Minibinder design against a fructose-like phosphotransferase EIIA subunit

The target was the fructose-like phosphotransferase system subunit EIIA from Lactobacillaceae.

Target sequence: MTLFDKNHLIMNLDATNQDEVMGDLAQLAYDQGITTDKDQLKKDLLDREKESTTGFGNGVSIPHTKSDVVEEASVFFARGKNDVEWNSLDSKPVNTWVSLMIPTDQSDVHLKLLAQLSRQLMHQDFIDILKNGDEEQVYEAISNIVNV

Starting binder: MSRYERRMMKYYNQFMKHFKRFLSSKGMPDTEAFEKALKEVAKENGDITEEEAFEYFIEYQFR

Computed backbone of the complex, before any changes:
Amino acid sequence: MTLFDKNHLIMNLDATNQDEVMGDLAQLAYDQGITTDKDQLKKDLLDREKESTTGFGNGVSIPHTKSDVVEEASVFFARGKNDVEWNSLDSKPVNTWVSLMIPTDQSDVHLKLLAQLSRQLMHQDFIDILKNGDEEQVYEAISNIVNV
Amino acid sequence: MSRYERRMMKYYNQFMKHFKRFLSSKGMPDTEAFEKALKEVAKENGDITEEEAFEYFIEYQFR
């Protein structure tokens, strides 16, 4: 089973605010069969975000949730045309998202993936690929972290 | 609050104090500010490594 598929990327997202970003991420999960209830998934993403920001910094956010409506652990990528306010740790807006959607009963997978992704976000070359790489480069970079 | 949770919050608060300070340094990249903050937390606490400080930060921030 593959956590991150070539169909899990949006390279030119139109969203202009957080609500729209979360909606588009939930829609992608729905289109890929990861959820049958995109409205609840969107709500779960927004509810998690209220607890503390997922805006890591450097223009990147890792929106994530453990959710009863997620059928399989999945990772999605989005890069946007617009900078979006995310209350990030470095006080800068974000235009790049790596989202983790985990079934509620898989907390160990959740923390493991978050730690693996966050460690890579400490490396500027990884950040540069996410922000400026083409679709194939982004797919390979994330796949090498989460599909192992 | 458990002893584990009190330590996690302590290290997180130390990290954020240093991280915000380094971010205010002219020309310092976020990735450098992050790394330096982890080093400061490890220096202030002889009982954890930079790796452990990172793990406490992730668990607290992104749980």
């Amino acid at each position: 089973m593959t956590l991150f598929d070539k169909n899990h990327l949006i390279m030119n997202l139109d969203a202009t605010n957080q609500d729209e970003v979360m909606g588009d991420l939930a829609q992608l999960a729905y289109d890929q069969g990861i959820t049958t209830d995109k409205d609840q998934l969107k709500k779960d993403l927004l509810d998690r975000e209220k607890e503390s920001t997922t805006g890591f910094g450097n223009g990147v956010s890792i929106p994530h949730t453990k959710s009863d409506v997620v059928e399989e652990a999945s990772v999605f990528f989005a890069r946007g045309k617009n900078d979006v306010e995310w209350n990030s740790l470095d006080s800068k807006p974000v235009n790049t998202w790596v989202s983790l959607m985990i079934p509620t009963d898989q907390s160990d997978v959740h923390l493991k993936l978050l730690a693996q992704l966050s460690r890579q976000l400490m490396h500027q070359d990884f950040i540069d690929i996410l922000k400026n790489g083409d679709e194939e480069q982004v797919y390979e970079a994330i796949s090498n972290i989460v599909n192992v | 609050m458990s002893r584990y949770e009190r330590r996690m919050m302590k290290y997180y608060n130390q990290f954020m104090k240093h991280f915000k300070r380094f971010l205010s340094s002219k020309g310092m990249p976020d990735t450098e500010a992050f790394e330096k903050a982890l080093k400061e937390v490890a220096k202030e606490n002889g009982d954890i490594t930079e790796e452990e400080a990172f793990e406490y930060f992730i668990e607290y921030q992104f749980r």

All structures and binding outcomes here are predictions from modelled interfaces, not measurements.

Round 1. After F19→Y, K36→R, E51→D and I58→V, the binder was predicted to bind tighter. In helix 3, the smaller V58 lay against target L114 and A115, where isoleucine had met A115 and S118. D51 kept the salt bridge to target R119, Y19 still rested on target L89, and position 36 stayed off the interface. A better fit at 58 was plausible but untested alone. All four mutations were carried forward.

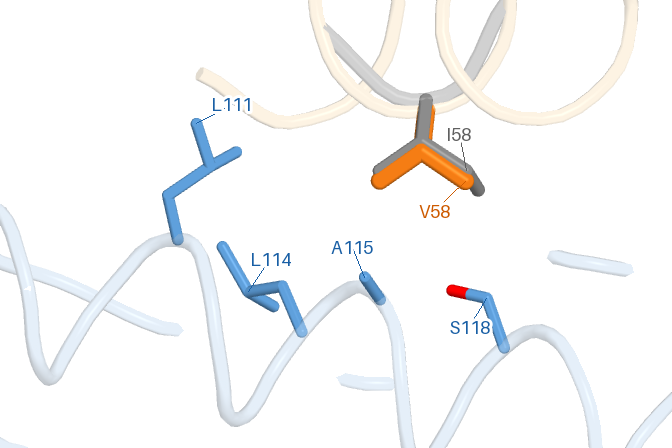
I58→V near target L111, L114, A115 and S118, with the old side chain gray, the new one orange and target residues blue. Throughout, dashed lines are the polar contacts of just the one model drawn; a bond that most other predictions lack is treated as absent in the text.

Round 2. For this binder, Y19→N, T31→K, F54→Y and F62→L were predicted to hinder binding severely. No reliable bound structure emerged. Previously, binder F54 had covered target S118, R119 and M122, while binder F62 sat against target T54, F56, I62 and H64. Disturbing both rings may have been costly, although the contacts of Y19 with target L89 and T31 with target M122 were also at stake.

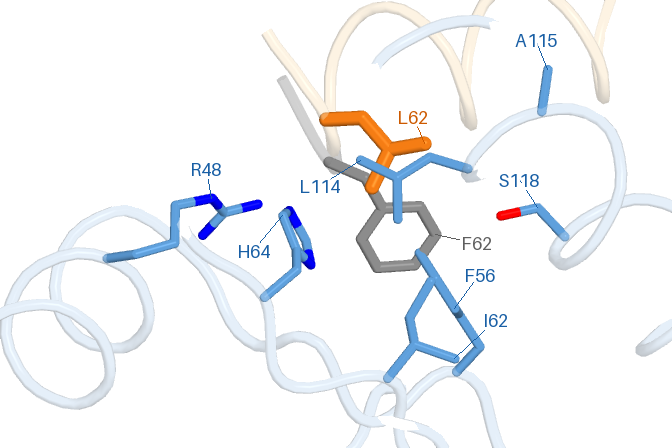
F62→L with target R48, F56, I62, H64 and L114.

Round 3. The affinity prediction for F54→E, V58→L, Q61→T and F62→H was a steep decline from the best design so far. The binder could not be placed with confidence. These helix 3 mutations put charged or polar groups where phenylalanines had packed, and shortened Q61, which had hydrogen-bonded to the backbone of target T53. Their separate effects were unknown.

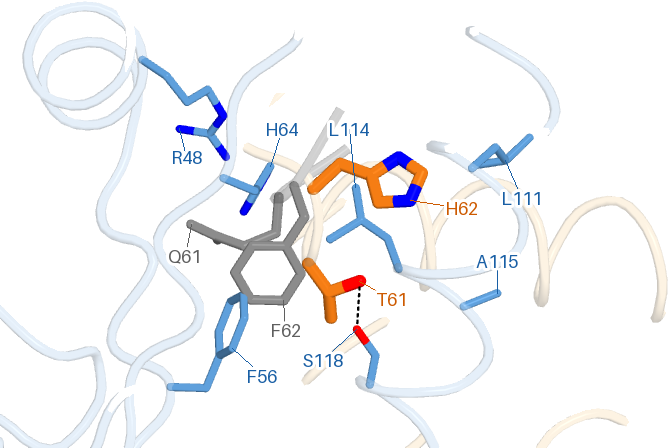
F62→H and Q61→T near target R48, F56, H64 and L114.

Round 4. D30→R, F34→M, Q61→H and F62→L left the binder's predicted hold on the target much looser. R30 added hydrogen bonds to target N58 and the L121 backbone, and M34 and H61 preserved their predecessors' contacts. Binder L62, however, no longer reached target T54 or F56, and binder M16 and L38 lost their packing. The lost nonpolar contact may have outweighed the new polar bonds.

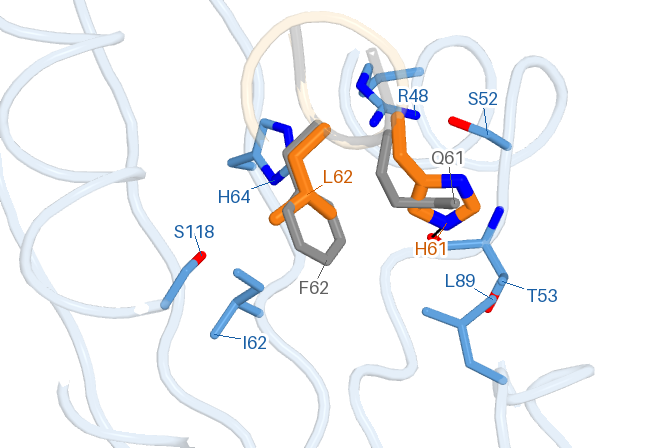
F62→L and Q61→H beside target R48, S52, T53, I62 and H64.

Round 5. After F34→K alone, the binder was expected to bind tighter. This helix 2 lysine still packed against target F56 and M122, and added a hydrogen bond to the F56 backbone. Lysine probably suited the site because its carbon chain can cover nonpolar groups while its amine reaches a carbonyl. Binder D51 also gained a backbone hydrogen bond to target R119, although binder D30 let go of target N58. The mutation was kept.

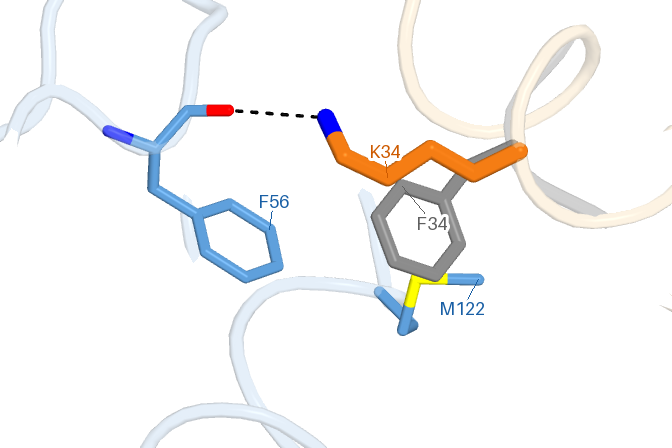
F34→K against target F56 and M122.

Round 6. L23→E and Q61→L were predicted to hinder binding greatly. In helix 1, E23 traded packing on target D90 for a salt bridge with target K92. L61 retained its main-chain hydrogen bonds to target R48 and S52, but its nonpolar side chain could not bond to the target T53 backbone. That loss was a plausible cause, though the two mutations were not separated.

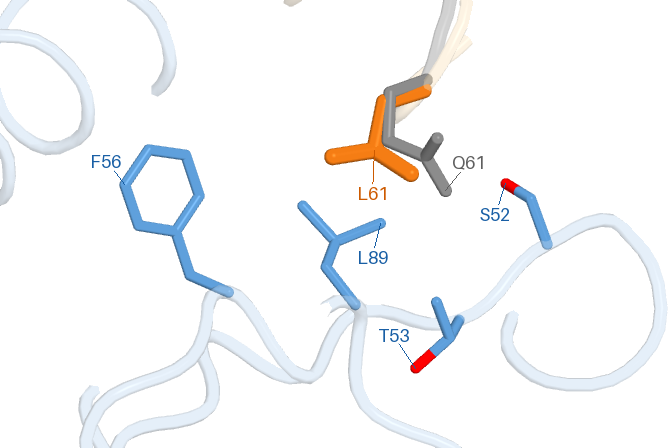
Q61→L near target S52, T53, F56 and L89.

Round 7. With K34→Y, predicted affinity fell below that of the best design so far. Like lysine, tyrosine packed against target F56 and M122 and bonded to the F56 backbone, so that bond alone could not explain lysine's advantage. Binder V58 lost touch with target S118 while other contacts formed. Lysine's flexibility or charge may have mattered, since it outperformed both aromatic residues.

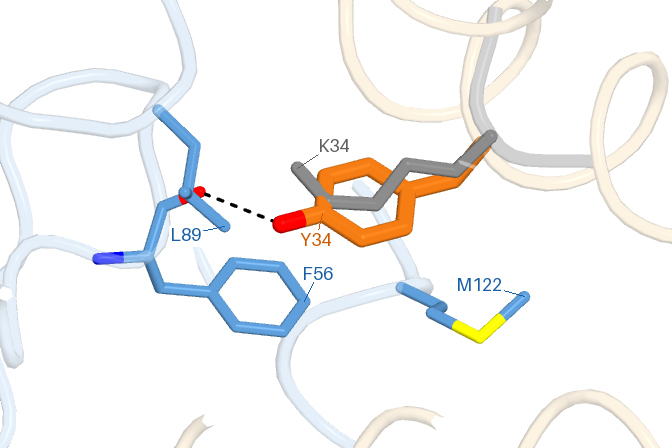
K34→Y beside target F56, L89 and M122.

Round 8. K34→R, F54→Y, E55→V and F62→H left the modelled hold far looser. There was no dependable pose to inspect. Valine could not replace the salt bridge from binder E55 to target R119, and histidine brought polarity to a site where binder F62 had touched target F56, I62 and L114. Either could have contributed, as could the changes at 34 and 54.

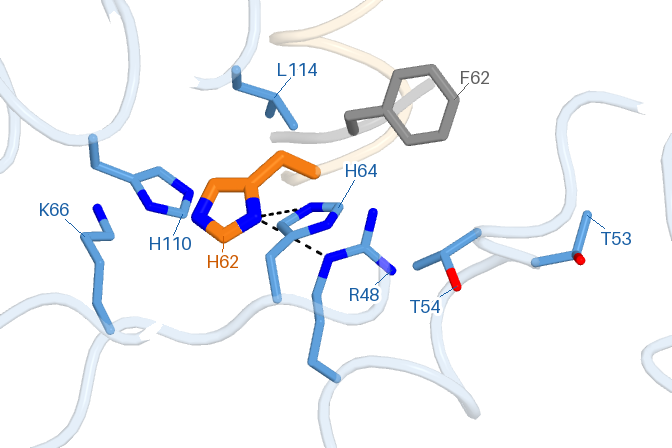
F62→H among target R48, T54, H64 and L114.

Round 9. After E35→D, the binder was predicted to bind about as before. Both acids only grazed target M122 from helix 2, so shortening the side chain changed little. E35 was retained.

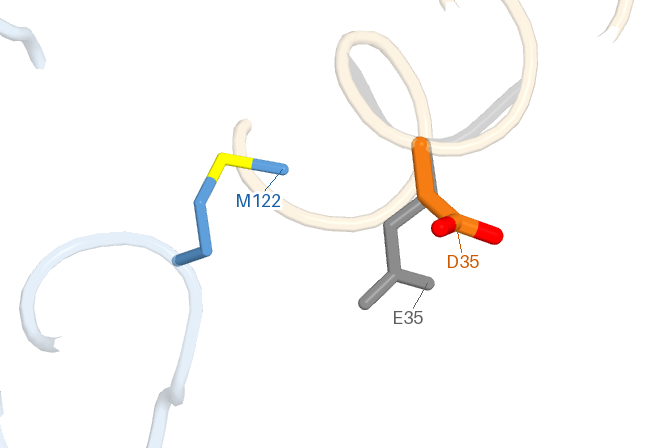
E35→D next to target M122.

Round 10. For this binder, F57→L was predicted to hinder binding. The helix 3 phenylalanine had leaned on target L89, whereas leucine made no lasting target contact. Small gains by binder M16, Y19 and D30 apparently did not compensate. The position seemed to need the ring's reach as well as its nonpolar character.

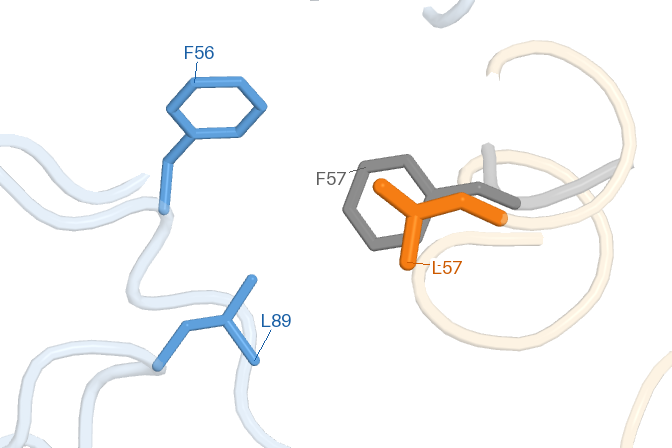
F57→L near target F56 and L89.

Round 11. The affinity prediction for D30→N, T31→N, K34→M and Q61→S was a decline. N30 removed a negative charge near target D90, and N31 formed hydrogen bonds to target N58 and the backbones of L121 and M122. Against this, M34 lost the bond to the target F56 backbone, and the short S61 reached neither target T53 nor L89. The new bonds apparently did not offset those losses.

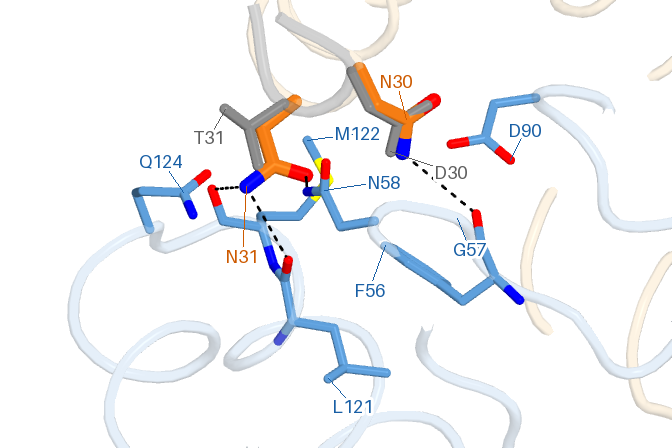
T31→N and D30→N near target N58, D90, L121 and M122.

Round 12. Q14→L and T31→I left the predicted hold tighter. In helix 2, threonine had packed only against target M122, while isoleucine extended across H123 and Q124 too. Binder F57 also picked up target F56. Position 14 had no stable target contact before or after, making the larger nonpolar surface at 31 the likelier cause, though an indirect effect of L14 remained possible. Both mutations were carried forward.

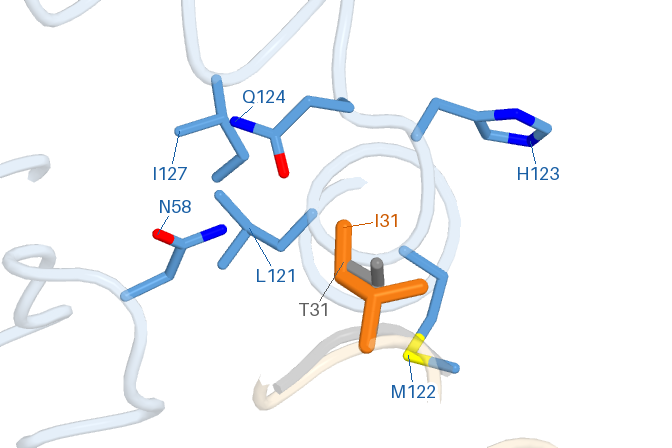
T31→I beside target M122, H123 and Q124.

Round 13. After K39→A and E59→K, the binder was expected to bind much as it had. Position 39 lay off the interface, and K59 gave up the glutamate's contact with target L111, suggesting that this contact was dispensable. Neither mutation was adopted.

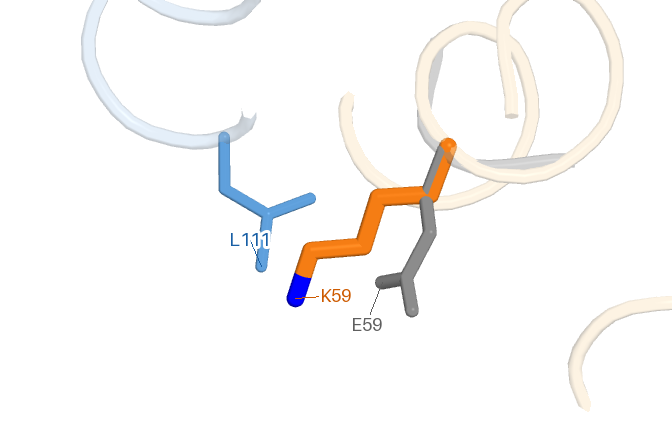
E59→K near target L111.

Round 14. K34→F, D51→Y, E55→M and R63→F were predicted to hinder binding heavily. Binder Y51 and M55 lost the salt bridges to target R119, and F34 lost the bond to the target F56 backbone. The terminal F63 packed against target S107, H110 and L111 but gave up a main-chain bond to target R48. Added nonpolar contact seemed a poor exchange for these polar interactions.

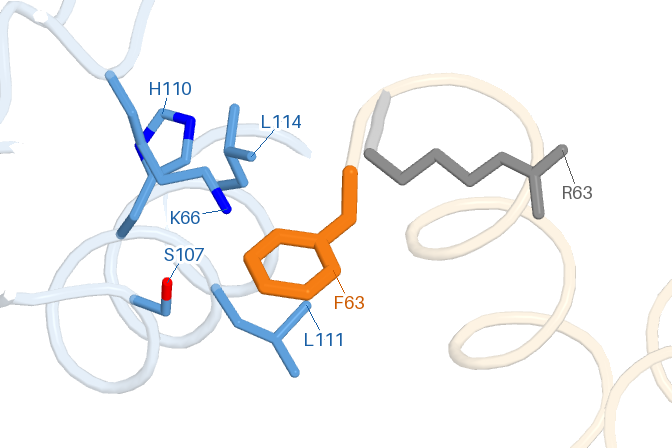
R63→F near target S107, H110 and L111.

Round 15. For D30→N alone, predicted affinity showed no clear departure from the best design so far. Asparagine removed the like charge beside target D90 and hydrogen-bonded to target N58. Meanwhile, binder I31 lost target H123 and binder F57 lost target F56, so gains and losses may have cancelled. D30 stayed.

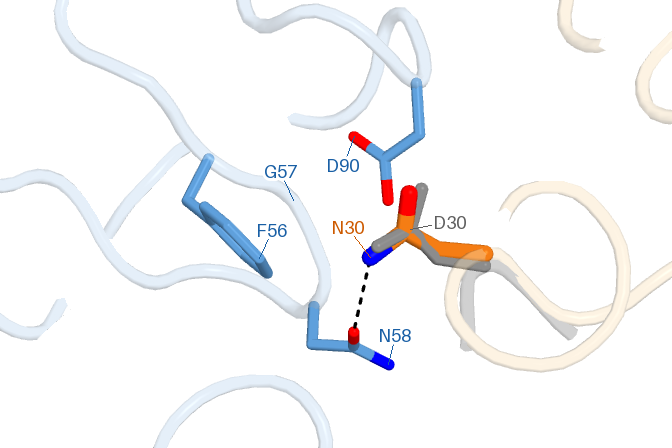
D30→N with target G57, N58 and D90.

Round 16. F54→Y, V58→I, Q61→M and F62→L left the modelled hold much looser. Binder Y54 bonded to the target S118 backbone, while I58 exchanged target L114 for F56. M61 lost the hydrogen bonds to target S52 and T53. It packed against target T54 and F56, which binder L62 had vacated, but this rearrangement apparently could not substitute for the glutamine and phenylalanine pair.

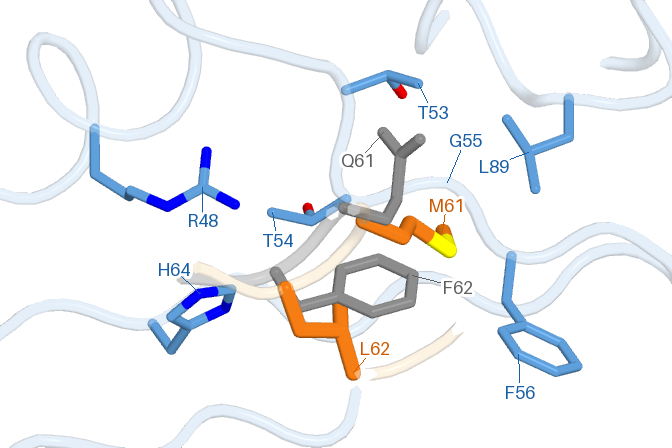
F62→L and Q61→M near target R48, T53, T54, F56 and H64.

Round 17. After I31→A, K34→E, E35→R and Q61→E, the binder was predicted to bind far more loosely. No trustworthy complex was obtained. Alanine removed most of the side chain that had covered target M122 to Q124. Glutamate normally cannot donate the hydrogen bonds that binder K34 and Q61 had offered to the target backbone, which may have compounded the loss.

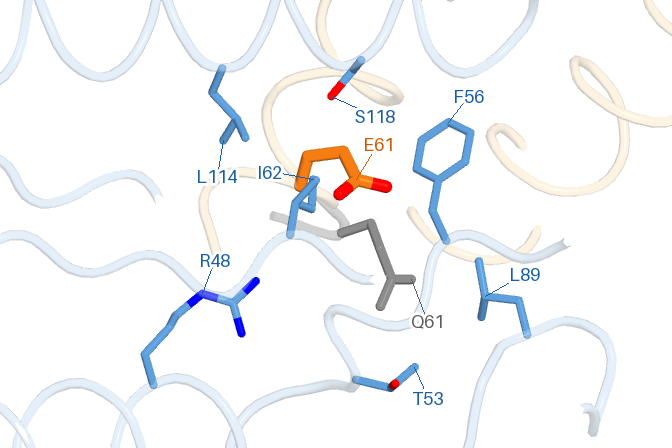
Q61→E near target R48, T53, F56 and L89.

Round 18. For this binder, F62→V was predicted to hinder binding. Valine left target T54, F56, I62 and H64 and lay against H110, L111 and L114 instead. The main-chain bonds from binder position 62 to target H64 and from binder R63 to target R48 also disappeared. This single mutation suggested that the large ring both filled its site and positioned the binder's C-terminus.

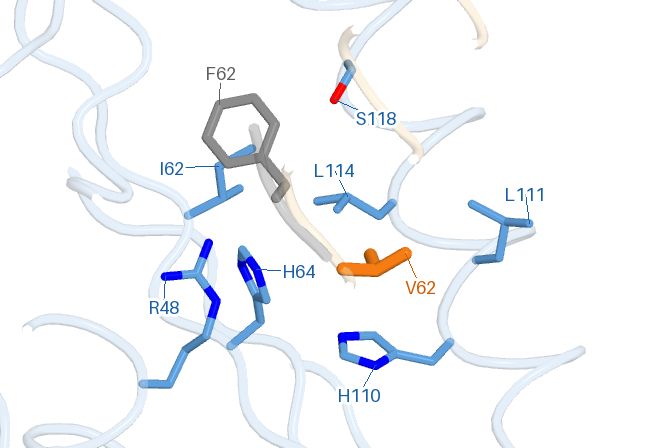
F62→V among target I62, H64, H110, L111 and L114.

Round 19. The affinity prediction for Y19→H, D30→S, F54→Y and R63→M was a decline. H19 lost tyrosine's bond to the target D90 backbone, although S30 bonded to D90 and M63 packed against target L111, L114 and A115. Binder Y54 bonded to the target S118 backbone but lost contact with R119, and the salt bridge from binder D51 to that arginine broke. Weaker engagement of R119 was one possible cause.

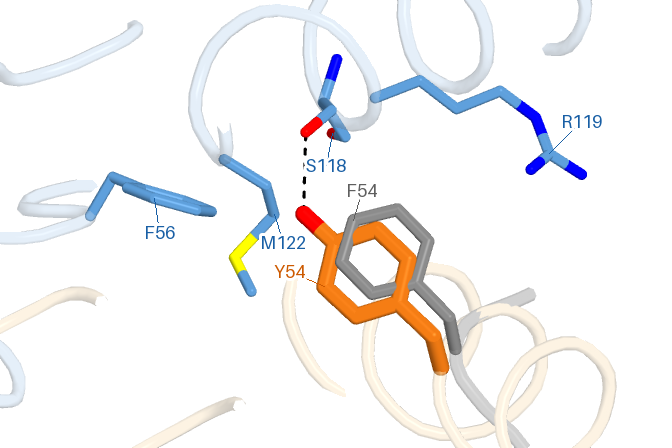
F54→Y beside target F56, S118, R119 and M122.

The best design overall came from round 12 and carried Q14→L, F19→Y, T31→I, F34→K, K36→R, E51→D and I58→V. Its interface was modelled with confidence, and it was predicted to bind far better than the starting design.

Final binder: MSRYERRMMKYYNLFMKHYKRFLSSKGMPDIEAKERALKEVAKENGDITEDEAFEYFVEYQFR

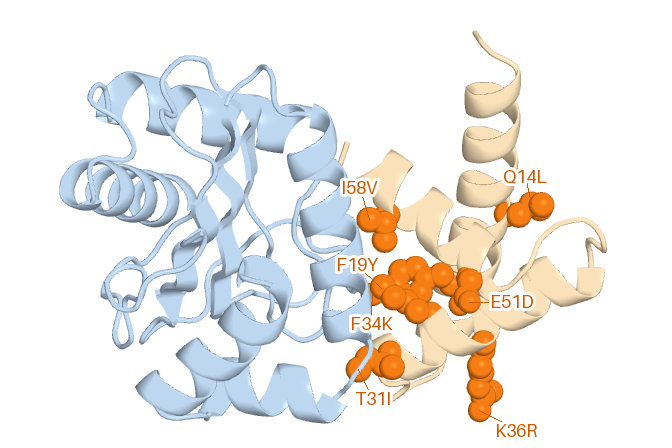
The final complex, with the target pale blue, the binder pale orange and side chains that differ from the start shown as orange spheres.

The predictions favored an interface built on binder helix 3 and supported by helix 2. Single mutations gave the clearest evidence: phenylalanine at 62 against target T54, F56, I62 and H64, phenylalanine at 57 against target L89, and lysine at 34, combining packing on target F56 and M122 with a backbone hydrogen bond. Smaller side chains at 57 or 62 and aromatic ones at 34 were disfavored.

Grouped mutations gave less certain support to binder Q61 as a donor to the target T53 backbone, F54 over target S118, R119 and M122, and acids at 51 and 55 paired with target R119. The best design also placed isoleucine at 31 along target M122 to Q124, valine at 58 by target L114, and tyrosine at 19 on target L89. Binder positions 30, 35, 39 and 59 tolerated the mutations tested in the neutral rounds. Overall, the predictions favored preserving the aromatic packing and the polar anchors together, and avoiding new peripheral contacts that came at their expense.